Target, a DNA-binding protein: MGKFPGWDKETVLETVVVDDKNKYEMVEAELGKNKFLLYSPYFMSKEGWKKGASKSLRYDVLEIFAKAYENHVK

Starting antibody Fv: VH: EVQLVESGGGLVQPGGSLRLSCAASGFNLLFSEIHWVRKAPGKGLEWVARIIGLNGGTRYADSVKGRFTISADTSKNTAYLQMNSLRAEDTAVYYCSRGGRNALQPFAYWGQGTLVTVSS VL: DIQMTQSPSSLSASVGDRVTITCRASQDIGLDLAWYQEKPGKAPKLLIYSASNLLSGVPSRFSGSRSGTDFTLTISSLQPEDFATYYCQQGFSPPWTFGQGTKVEIK

Folding the sequences together gives this model.
């Protein structure tokens, strides 16, 4: 497990409410010239709301995924 | 800046109807949820209803089920509370509210409220 | 439905006093308990979320704690602006119920 040194900048974008038990927190992160979507699931557990593992997705890859999804659900 | 503005309160007779509006700005209602919470004279806060912008999912307090309908028009960034078959005990200041910037924070943003008076 | 029972219904205290308000949930709600302050003519204000987390901008004299299904709001040194009614509220499952409130009066 390598130690990630951290992002140059983080900007909170949205907290997205999905249902009674699920939310996502979305953050824009920068590292060098690259921008990433950080997304963190929040879910209702027996102990109340908990934050799940955060994931990152580079913006250019996110754009490709969005196009692929649009083509699928057309 | 997140803002919520309630409107539509007034005086109404028992059995009557009234529609409240919650105009939102500074955030996109599509991705959020709006709650209605009321405070009756001499009583505490009571949660009334919630709608999720993304899918229209609703929840109601037992005291209002079948009489009140919460809805949202995400293109206008506005939530509504349709109140039918009003009773004297529905007299209250009605607030709309949403959660905070942190996903763990409930009711962090509130409007200033709109007064509904149900009286003969 | 989860009932939230606050105690006391009201209290009187002097400036500088330590004030404690309790709230009991009718079932386990984990840490999903918030505290609000309400003053006449104003909308409620969130003070504490997740039982003990102080919202930014709320004075540090406010604190919250949990023991099982019992939750406590403490004001360590009461100030004149703390005259208000305080509510607990569970966020664990709908309907998202409030306690009945505790009115704090300054002598």
């Amino acid at each position: 497990m390598g130690k990630f040194p951290g992002w140059d900048k983080e900007t909170v974008l949205e907290t997205v409410v999905v249902d009674d038990k699920n939310k996502y927190e979305m953050v824009e992160a920068e590292l060098g010239k690259n921008k990433f979507l950080l997304y963190s699931p929040y879910f209702m557990s027996k102990e109340g709301w908990k934050k799940g593992a955060s994931k990152s997705l580079r913006y250019d890859v996110l754009e490709i995924f969005a196009k692929a999804y649009e083509n699928h659900v057309k | 800046e997140v803002q919520l503005v309630e409107s539509g309160g007034g005086l109404v007779q028992p059995g009557g109807s009234l529609r409240l509006s919650c105009a939102a700005s500074g955030f996109n209602l599509l991705f959020s949820e709006i709650h209605w919470v009321r405070k009756a004279p001499g009583k505490g806060l009571e949660w009334v209803a919630r709608i999720i912008g993304l899918n229209g999912g609703t929840r109601y307090a037992d005291s209002v089920k079948g009489r009140f309908t919460i809805s949202a028009d995400t293109s206008k960034n506005t939530a509504y509370l349709q109140m039918n078959s009003l009773r004297a005990e529905d007299t209250a200041v009605y607030y709309c509210s949403r959660g905070g910037r942190n996903a763990l924070q409930p009711f962090a943003y509130w409007g200033q409220g709109t007064l509904v008076t149900v009286s003969s | 439905d989860i009932q939230m029972t606050q105690s006391p219904s009201s209290l009187s205290a002097s400036v500088g006093d330590r004030v404690t308000i309790t709230c009991r949930a009718s079932q386990d709600i984990g840490l999903d308990l918030a505290w609000y302050q309400e003053k006449p003519g104003k909308a409620p204000k969130l003070l504490i979320y997740s039982a003990s987390n102080l919202l930014s901008g709320v004075p540090s004299r406010f604190s919250g704690s949990r023991s099982g299904t019992d939750f406590t709001l403490t004001i360590s040194s009461l100030q004149p602006e703390d005259f208000a009614t305080y509510y607990c509220q569970q966020g664990f499952s709908p309907p998202w119920t409030f306690g009945q409130g505790t009115k704090v009066e300054i002598k």

Residues are numbered sequentially along each chain. Antibody residues are marked heavy or light; the others are the target's. All structures and binding effects here come from computation, with no measurement behind them.

The site is built mostly of strands. Heavy CDR-H1 and CDR-H2 lie along V16 to D20, with heavy R50 and R59 forming salt bridges to D20. CDR-H3 reaches T15, K23 and the aromatic residues Y42 and W49. The light chain meets M44 and the loop leading to W49.

## Design 1

The changes are heavy S32N, L54E and L104S, and light G91D. Heavy L104 packs against Y42 and W49, while the other three only graze the target. The design scores far below the start, with no reliable pose. Stripping a hydrophobic contact and adding two acids at the interface could both contribute.

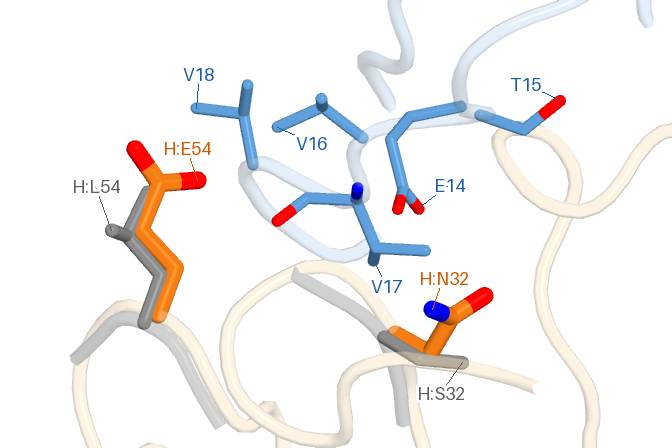
Heavy L54E and S32N overlaid on the earlier pose near E14 to V18, with old side chains gray, new ones orange and target residues blue. In every panel, a dashed line is a polar contact in that particular model; only those that persist from model to model count as bonds in the text.

## Design 2

Heavy F31M replaces a ring that rests on V16, at a position whose backbone hydrogen-bonds to that of V17. Heavy L54G removes a side chain that brushes V17 and V18. The ranking is essentially unchanged, so the start is kept. Heavy M31 preserves both interactions, suggesting that aromaticity is dispensable here, and heavy G54 has no stable contact.

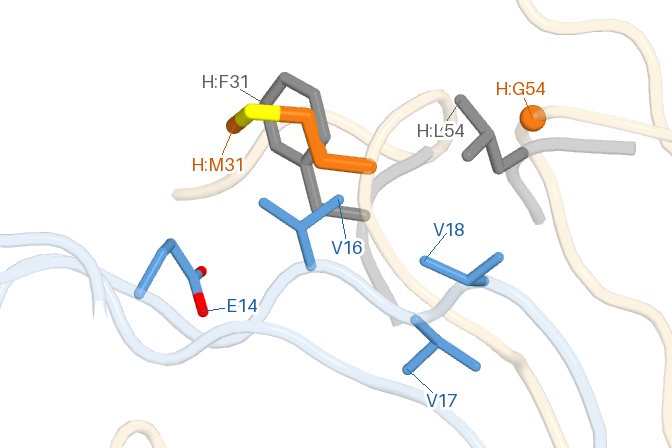
Heavy F31M and L54G beside E14, V16, V17 and V18.

## Design 3

Heavy A103L and L104P alter the pair that packs on Y42, with heavy A103 also bonding to K23 and heavy L104 covering W49. Light D32S and F92H replace residues touching G48 and W49, and M44, K46 and G48, respectively. The design scores level with the start and is not kept. Both new heavy residues merely skim W49 and light S32 loosens, while light H92 retains M44 and K46. Light P94 gains packing on D20, but the contacts do not explain why the losses cost so little.

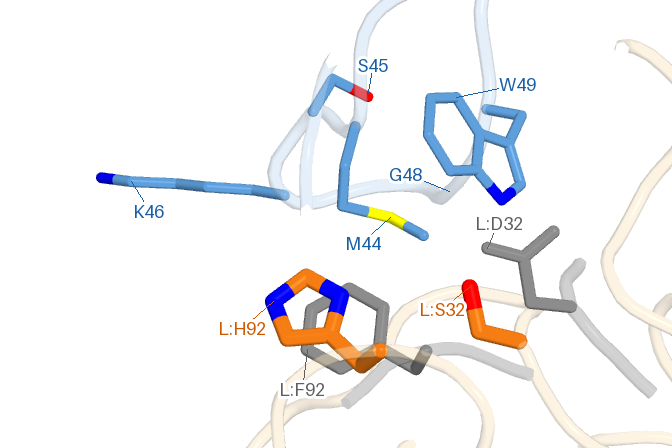
Light F92H and D32S near M44, K46, G48 and W49.

## Design 4

This design combines heavy N102A and L104V with light G30S and D32S. Heavy N102 and light G30 lightly touch E25 and E47, respectively; heavy L104 and light D32 both engage W49. It ranks lower than the start. Heavy A102 picks up T15, K23, E25 and Y42, and light S30 bonds to the E47 backbone. However, heavy V104 loses steady contact and light S32 hardly touches the target, so leaving W49 poorly covered may outweigh the gains.

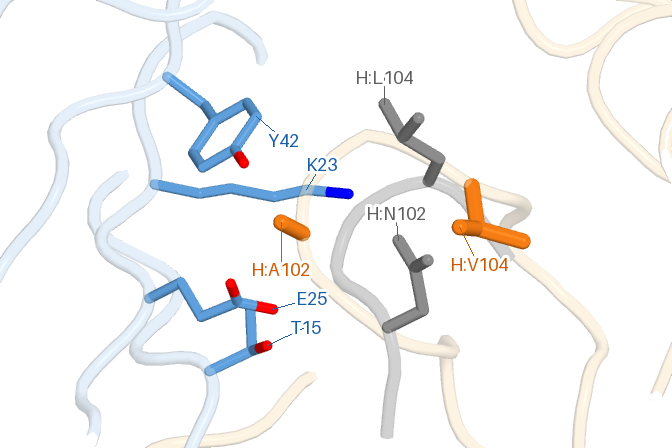
Heavy N102A and L104V near T15, K23, E25 and Y42, with the old binder overlaid on the new pose.

## Design 5

Heavy L30K, F31Y, I52S and L104I come together. Heavy L30 has no lasting contact, but the others pack on V16, on V17 and D19, and on Y42 and W49, respectively. The changes are predicted to weaken binding greatly, and no dependable pose emerges. Serine is probably too small and polar to cover V17, though three packing positions change at once.

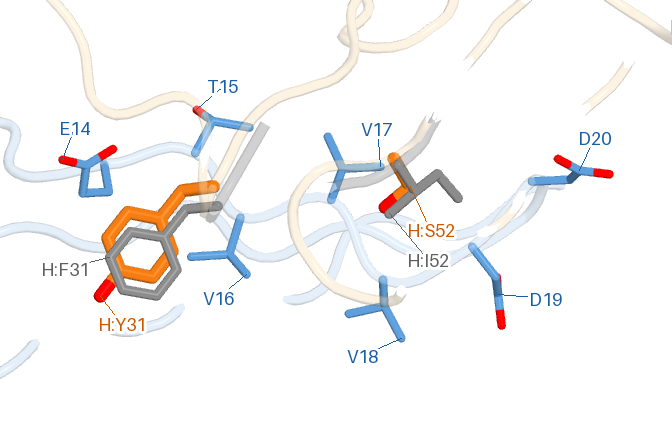
Heavy F31Y and I52S overlaid on the earlier pose along E14 to D20.

## Design 6

Heavy R101K changes a residue whose backbone bonds to T15, and light P94S one that grazes D20. The design scores above the start, and both changes carry forward. Heavy K101 packs on L13 and E14 and adds a backbone-to-backbone hydrogen bond with T15, while light S94 makes no steady contact. Lysine's slimmer side chain may let CDR-H3 settle against the strand, although neither change is tested alone.

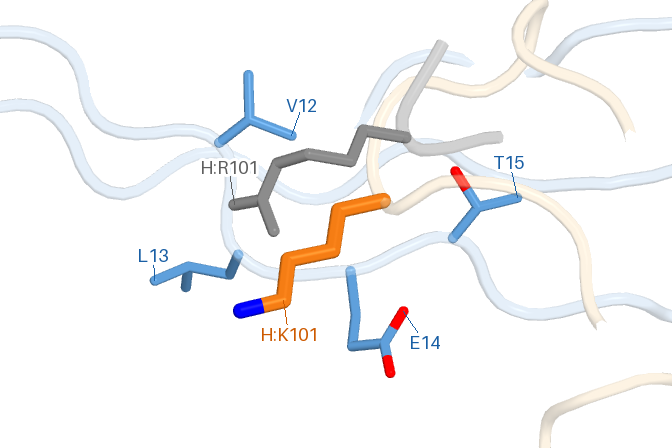
Heavy R101K alongside V12, L13, E14 and T15.

## Design 7

Heavy R59Y and R98Y replace arginines that form salt bridges with D20 and E14, respectively. Light G91P alters a faint contact with M44 and W49, and light F92R replaces a ring lying on K46 and G48. This ranks lower than design 6, the best design so far. Heavy Y59 packs on D20, heavy Y98 loses contact, and light R92 reaches M44 and the S45 backbone. Heavy K101 also loses its E14 packing and backbone pairing with T15. Giving up two charge pairs on this acidic stretch is a likely cost.

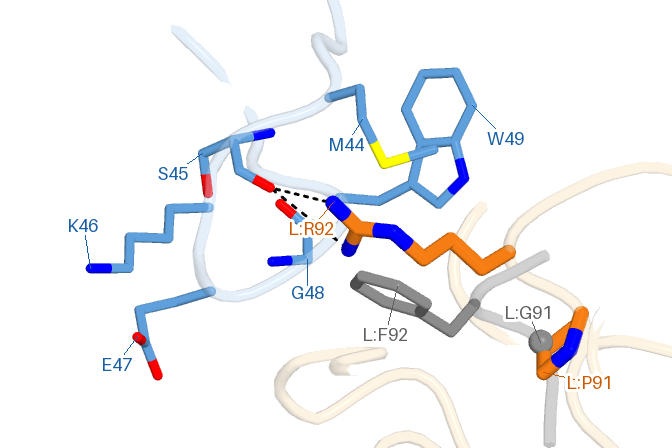
Light F92R and G91P facing M44 to W49.

## Design 8

Heavy E33L changes a residue packed on V17, and heavy N55V one that hydrogen-bonds to the V18 backbone. Predicted binding weakens sharply relative to design 6, with no trustworthy pose. Valine cannot supply asparagine's side-chain hydrogen bond, and the glutamate may help organize nearby loops, but the two effects cannot be separated.

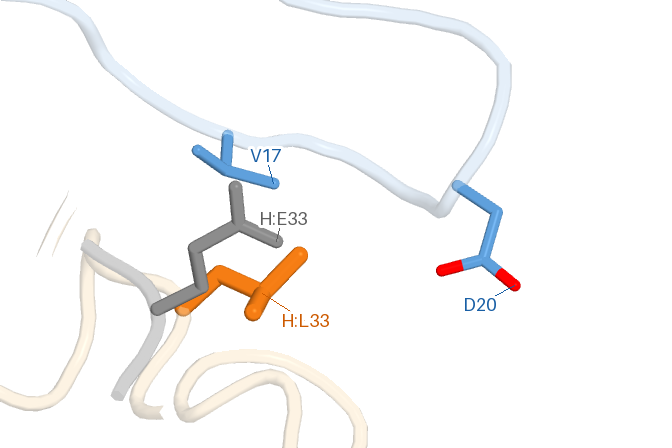
Heavy E33L near V17 and D20.

## Design 9

The changes are heavy S32R and N102H with light L55Q and F92L. Heavy S32 brushes V17, and heavy N102 brushes V12, T15 and E25. Light L55 has no steady contact, and light F92 packs on K46 and G48. The design ranks higher than design 6, so all four are kept. Heavy R32 forms a salt bridge with E14 and engages T15, while heavy H102 packs on V12 and hydrogen-bonds to E25. Light L92 only skims the loop, and light Q55 stays uninvolved. The heavy-chain contacts plausibly supply the gain.

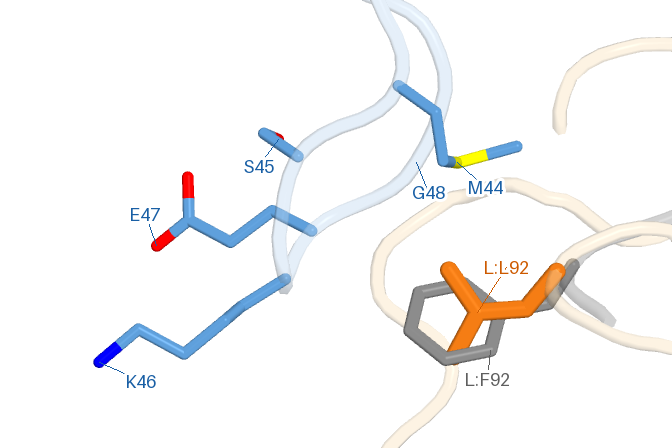
Light F92L beside M44 to G48.

## Design 10

Heavy G100L adds a side chain where glycine grazes E14 and T15. Heavy A103S alters a residue now packed against K23, E25 and Y42, with backbone hydrogen bonds to T15, K23 and E25. The result scores far below design 9 and cannot be placed confidently. Leucine may crowd the strand or distort CDR-H3, and a hydroxyl may suit alanine's snug site poorly.

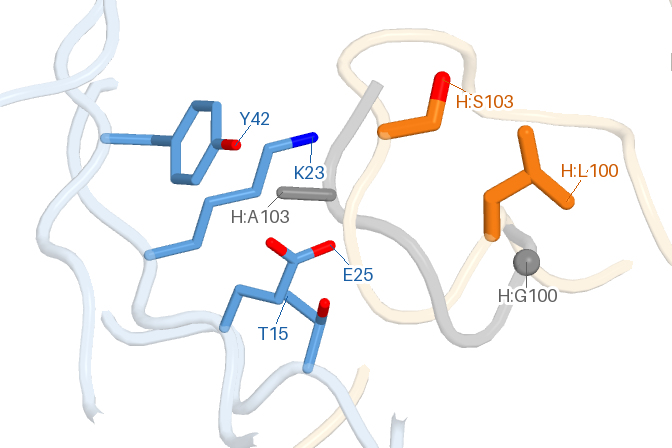
Heavy A103S and G100L overlaid on the earlier pose near T15, K23, E25 and Y42.

## Design 11

Heavy I52V, L54I and A103V join light L92E. The old heavy residues pack on V17 and D19, on V18, and on K23, E25 and Y42, respectively; light L92 skims M44 to G48. The design ranks much lower than design 9, without a reliable pose. Three β-branched replacements may disturb the fit, and the new glutamate could repel E47.

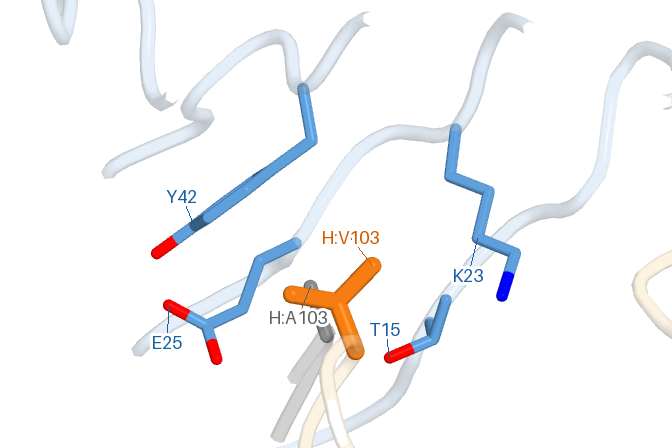
Heavy A103V near T15, K23, E25 and Y42.

## Design 12

Heavy R32K alters the contact with E14 and T15, and heavy L54M the packing on V18. Heavy G100L and light L31F replace residues that lightly touch E14 and T15, and E47, respectively. These changes are predicted to weaken binding severely against design 9, and the pose is uncertain. Heavy G100L is shared with design 10, making it a suspect, though it never appears alone.

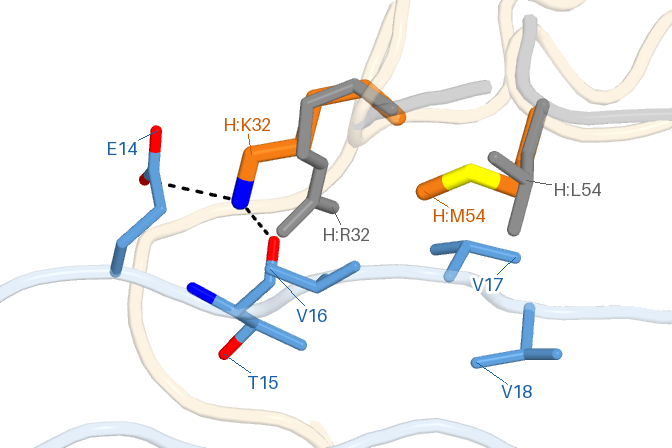
Heavy R32K and L54M along E14 to V18.

## Design 13

Heavy R32A removes the side chain engaging E14 and T15, and light L92Q replaces a loose contact with M44 to G48. The design scores below design 9. Heavy A32 just brushes V17, light Q92 bonds to the S45 backbone, and heavy L54 loses its V18 packing. The missing arginine contacts may matter when nothing sufficient replaces them.

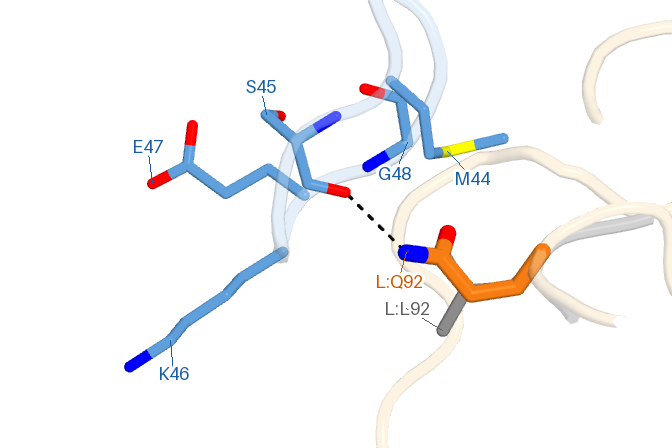
Light L92Q beside M44 to G48.

## Design 14

Heavy F31L and R32V change the residues that engage V16 and V17, and E14 and T15, respectively. Light I29V alters a slight contact with E47, and light D32M one with M44, G48 and W49. This ranks higher than design 9, and all four carry forward. Heavy L31 keeps the V16 packing and V17 backbone bond, while heavy V32 and light V29 touch only lightly. Light M32 packs on G48 and W49. Methionine suits a tryptophan face and may drive the gain; the heavy R32 salt bridge is evidently not essential.

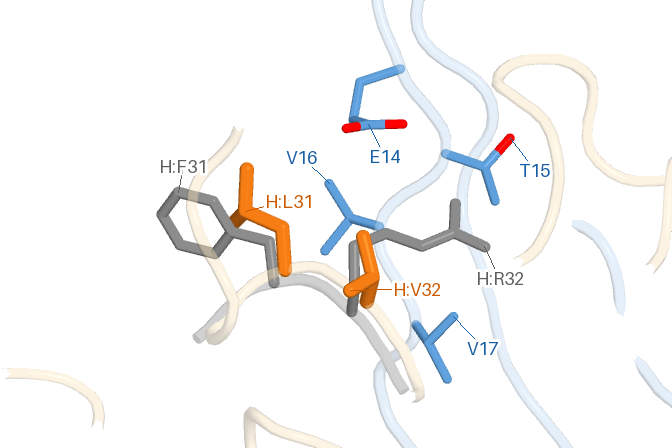
Heavy F31L and R32V along E14 to V17.

## Design 15

Heavy L54R and G100R accompany light G91R and L92V. Heavy L54 packs on V18, heavy G100 grazes E14 and T15, and the light pair sits loosely by M44. The design scores far below design 14 and yields no dependable pose. Arginines at two glycine positions probably demand more room than the interface offers.

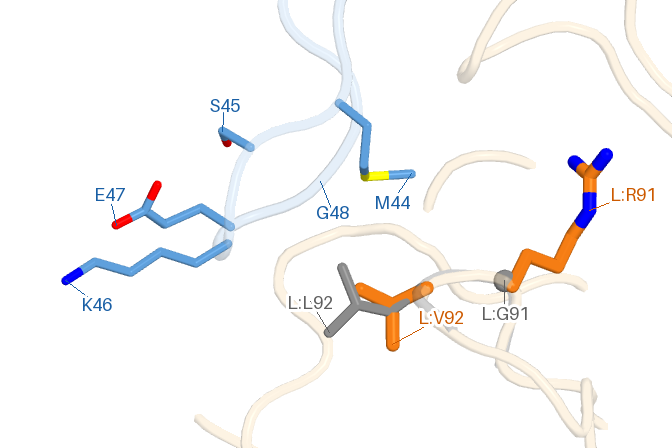
Light L92V and G91R overlaid on the earlier pose near M44 to G48.

## What the target wants

Design 14 is the best overall, ranking far higher than the start with a confidently modelled interface. It carries heavy F31L, S32V, R101K and N102H, and light I29V, D32M, L55Q, F92L and P94S.

Final sequence: VH: EVQLVESGGGLVQPGGSLRLSCAASGFNLLLVEIHWVRKAPGKGLEWVARIIGLNGGTRYADSVKGRFTISADTSKNTAYLQMNSLRAEDTAVYYCSRGGKHALQPFAYWGQGTLVTVSS VL: DIQMTQSPSSLSASVGDRVTITCRASQDVGLMLAWYQEKPGKAPKLLIYSASNLQSGVPSRFSGSRSGTDFTLTISSLQPEDFATYYCQQGLSSPWTFGQGTKVEIK

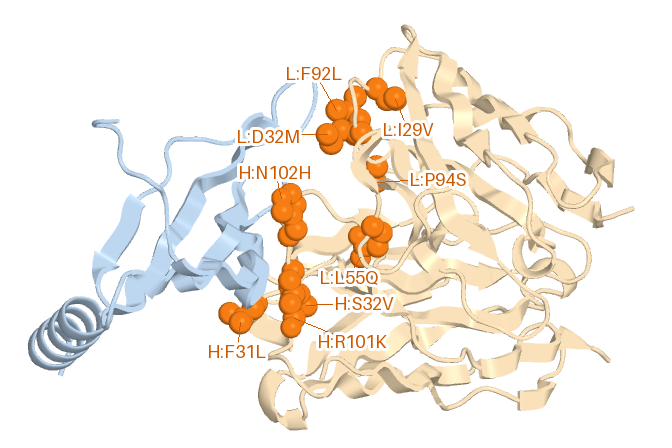
The final complex, with the target pale blue, the binder pale orange and side chains that differ from the start as orange spheres.

The predictions favor backbone pairing with the target strand, supported by nonpolar packing. Heavy 31 bonds to V17 and can cover V16 with leucine, methionine or phenylalanine. Heavy K101 pairs with T15 and lies along L13 and E14, while heavy I52 and L54 cover V17 to D19. Positive charge suits the target's acids, with heavy R50 and R59 at D20 and heavy R98 at E14.

Around Y42 and W49, the favored arrangement is a small heavy A103 with hydrophobic heavy L104 and light M32, although design 3 shows some tolerance there. Heavy 32 and light 92 need no close packing.

The predictions discourage replacing heavy G100 or light G91, shortening heavy I52, and making heavy E33 and N55 hydrophobic together. Every design that does so ranks lower, but these changes all come in combinations, so their individual costs remain inferred.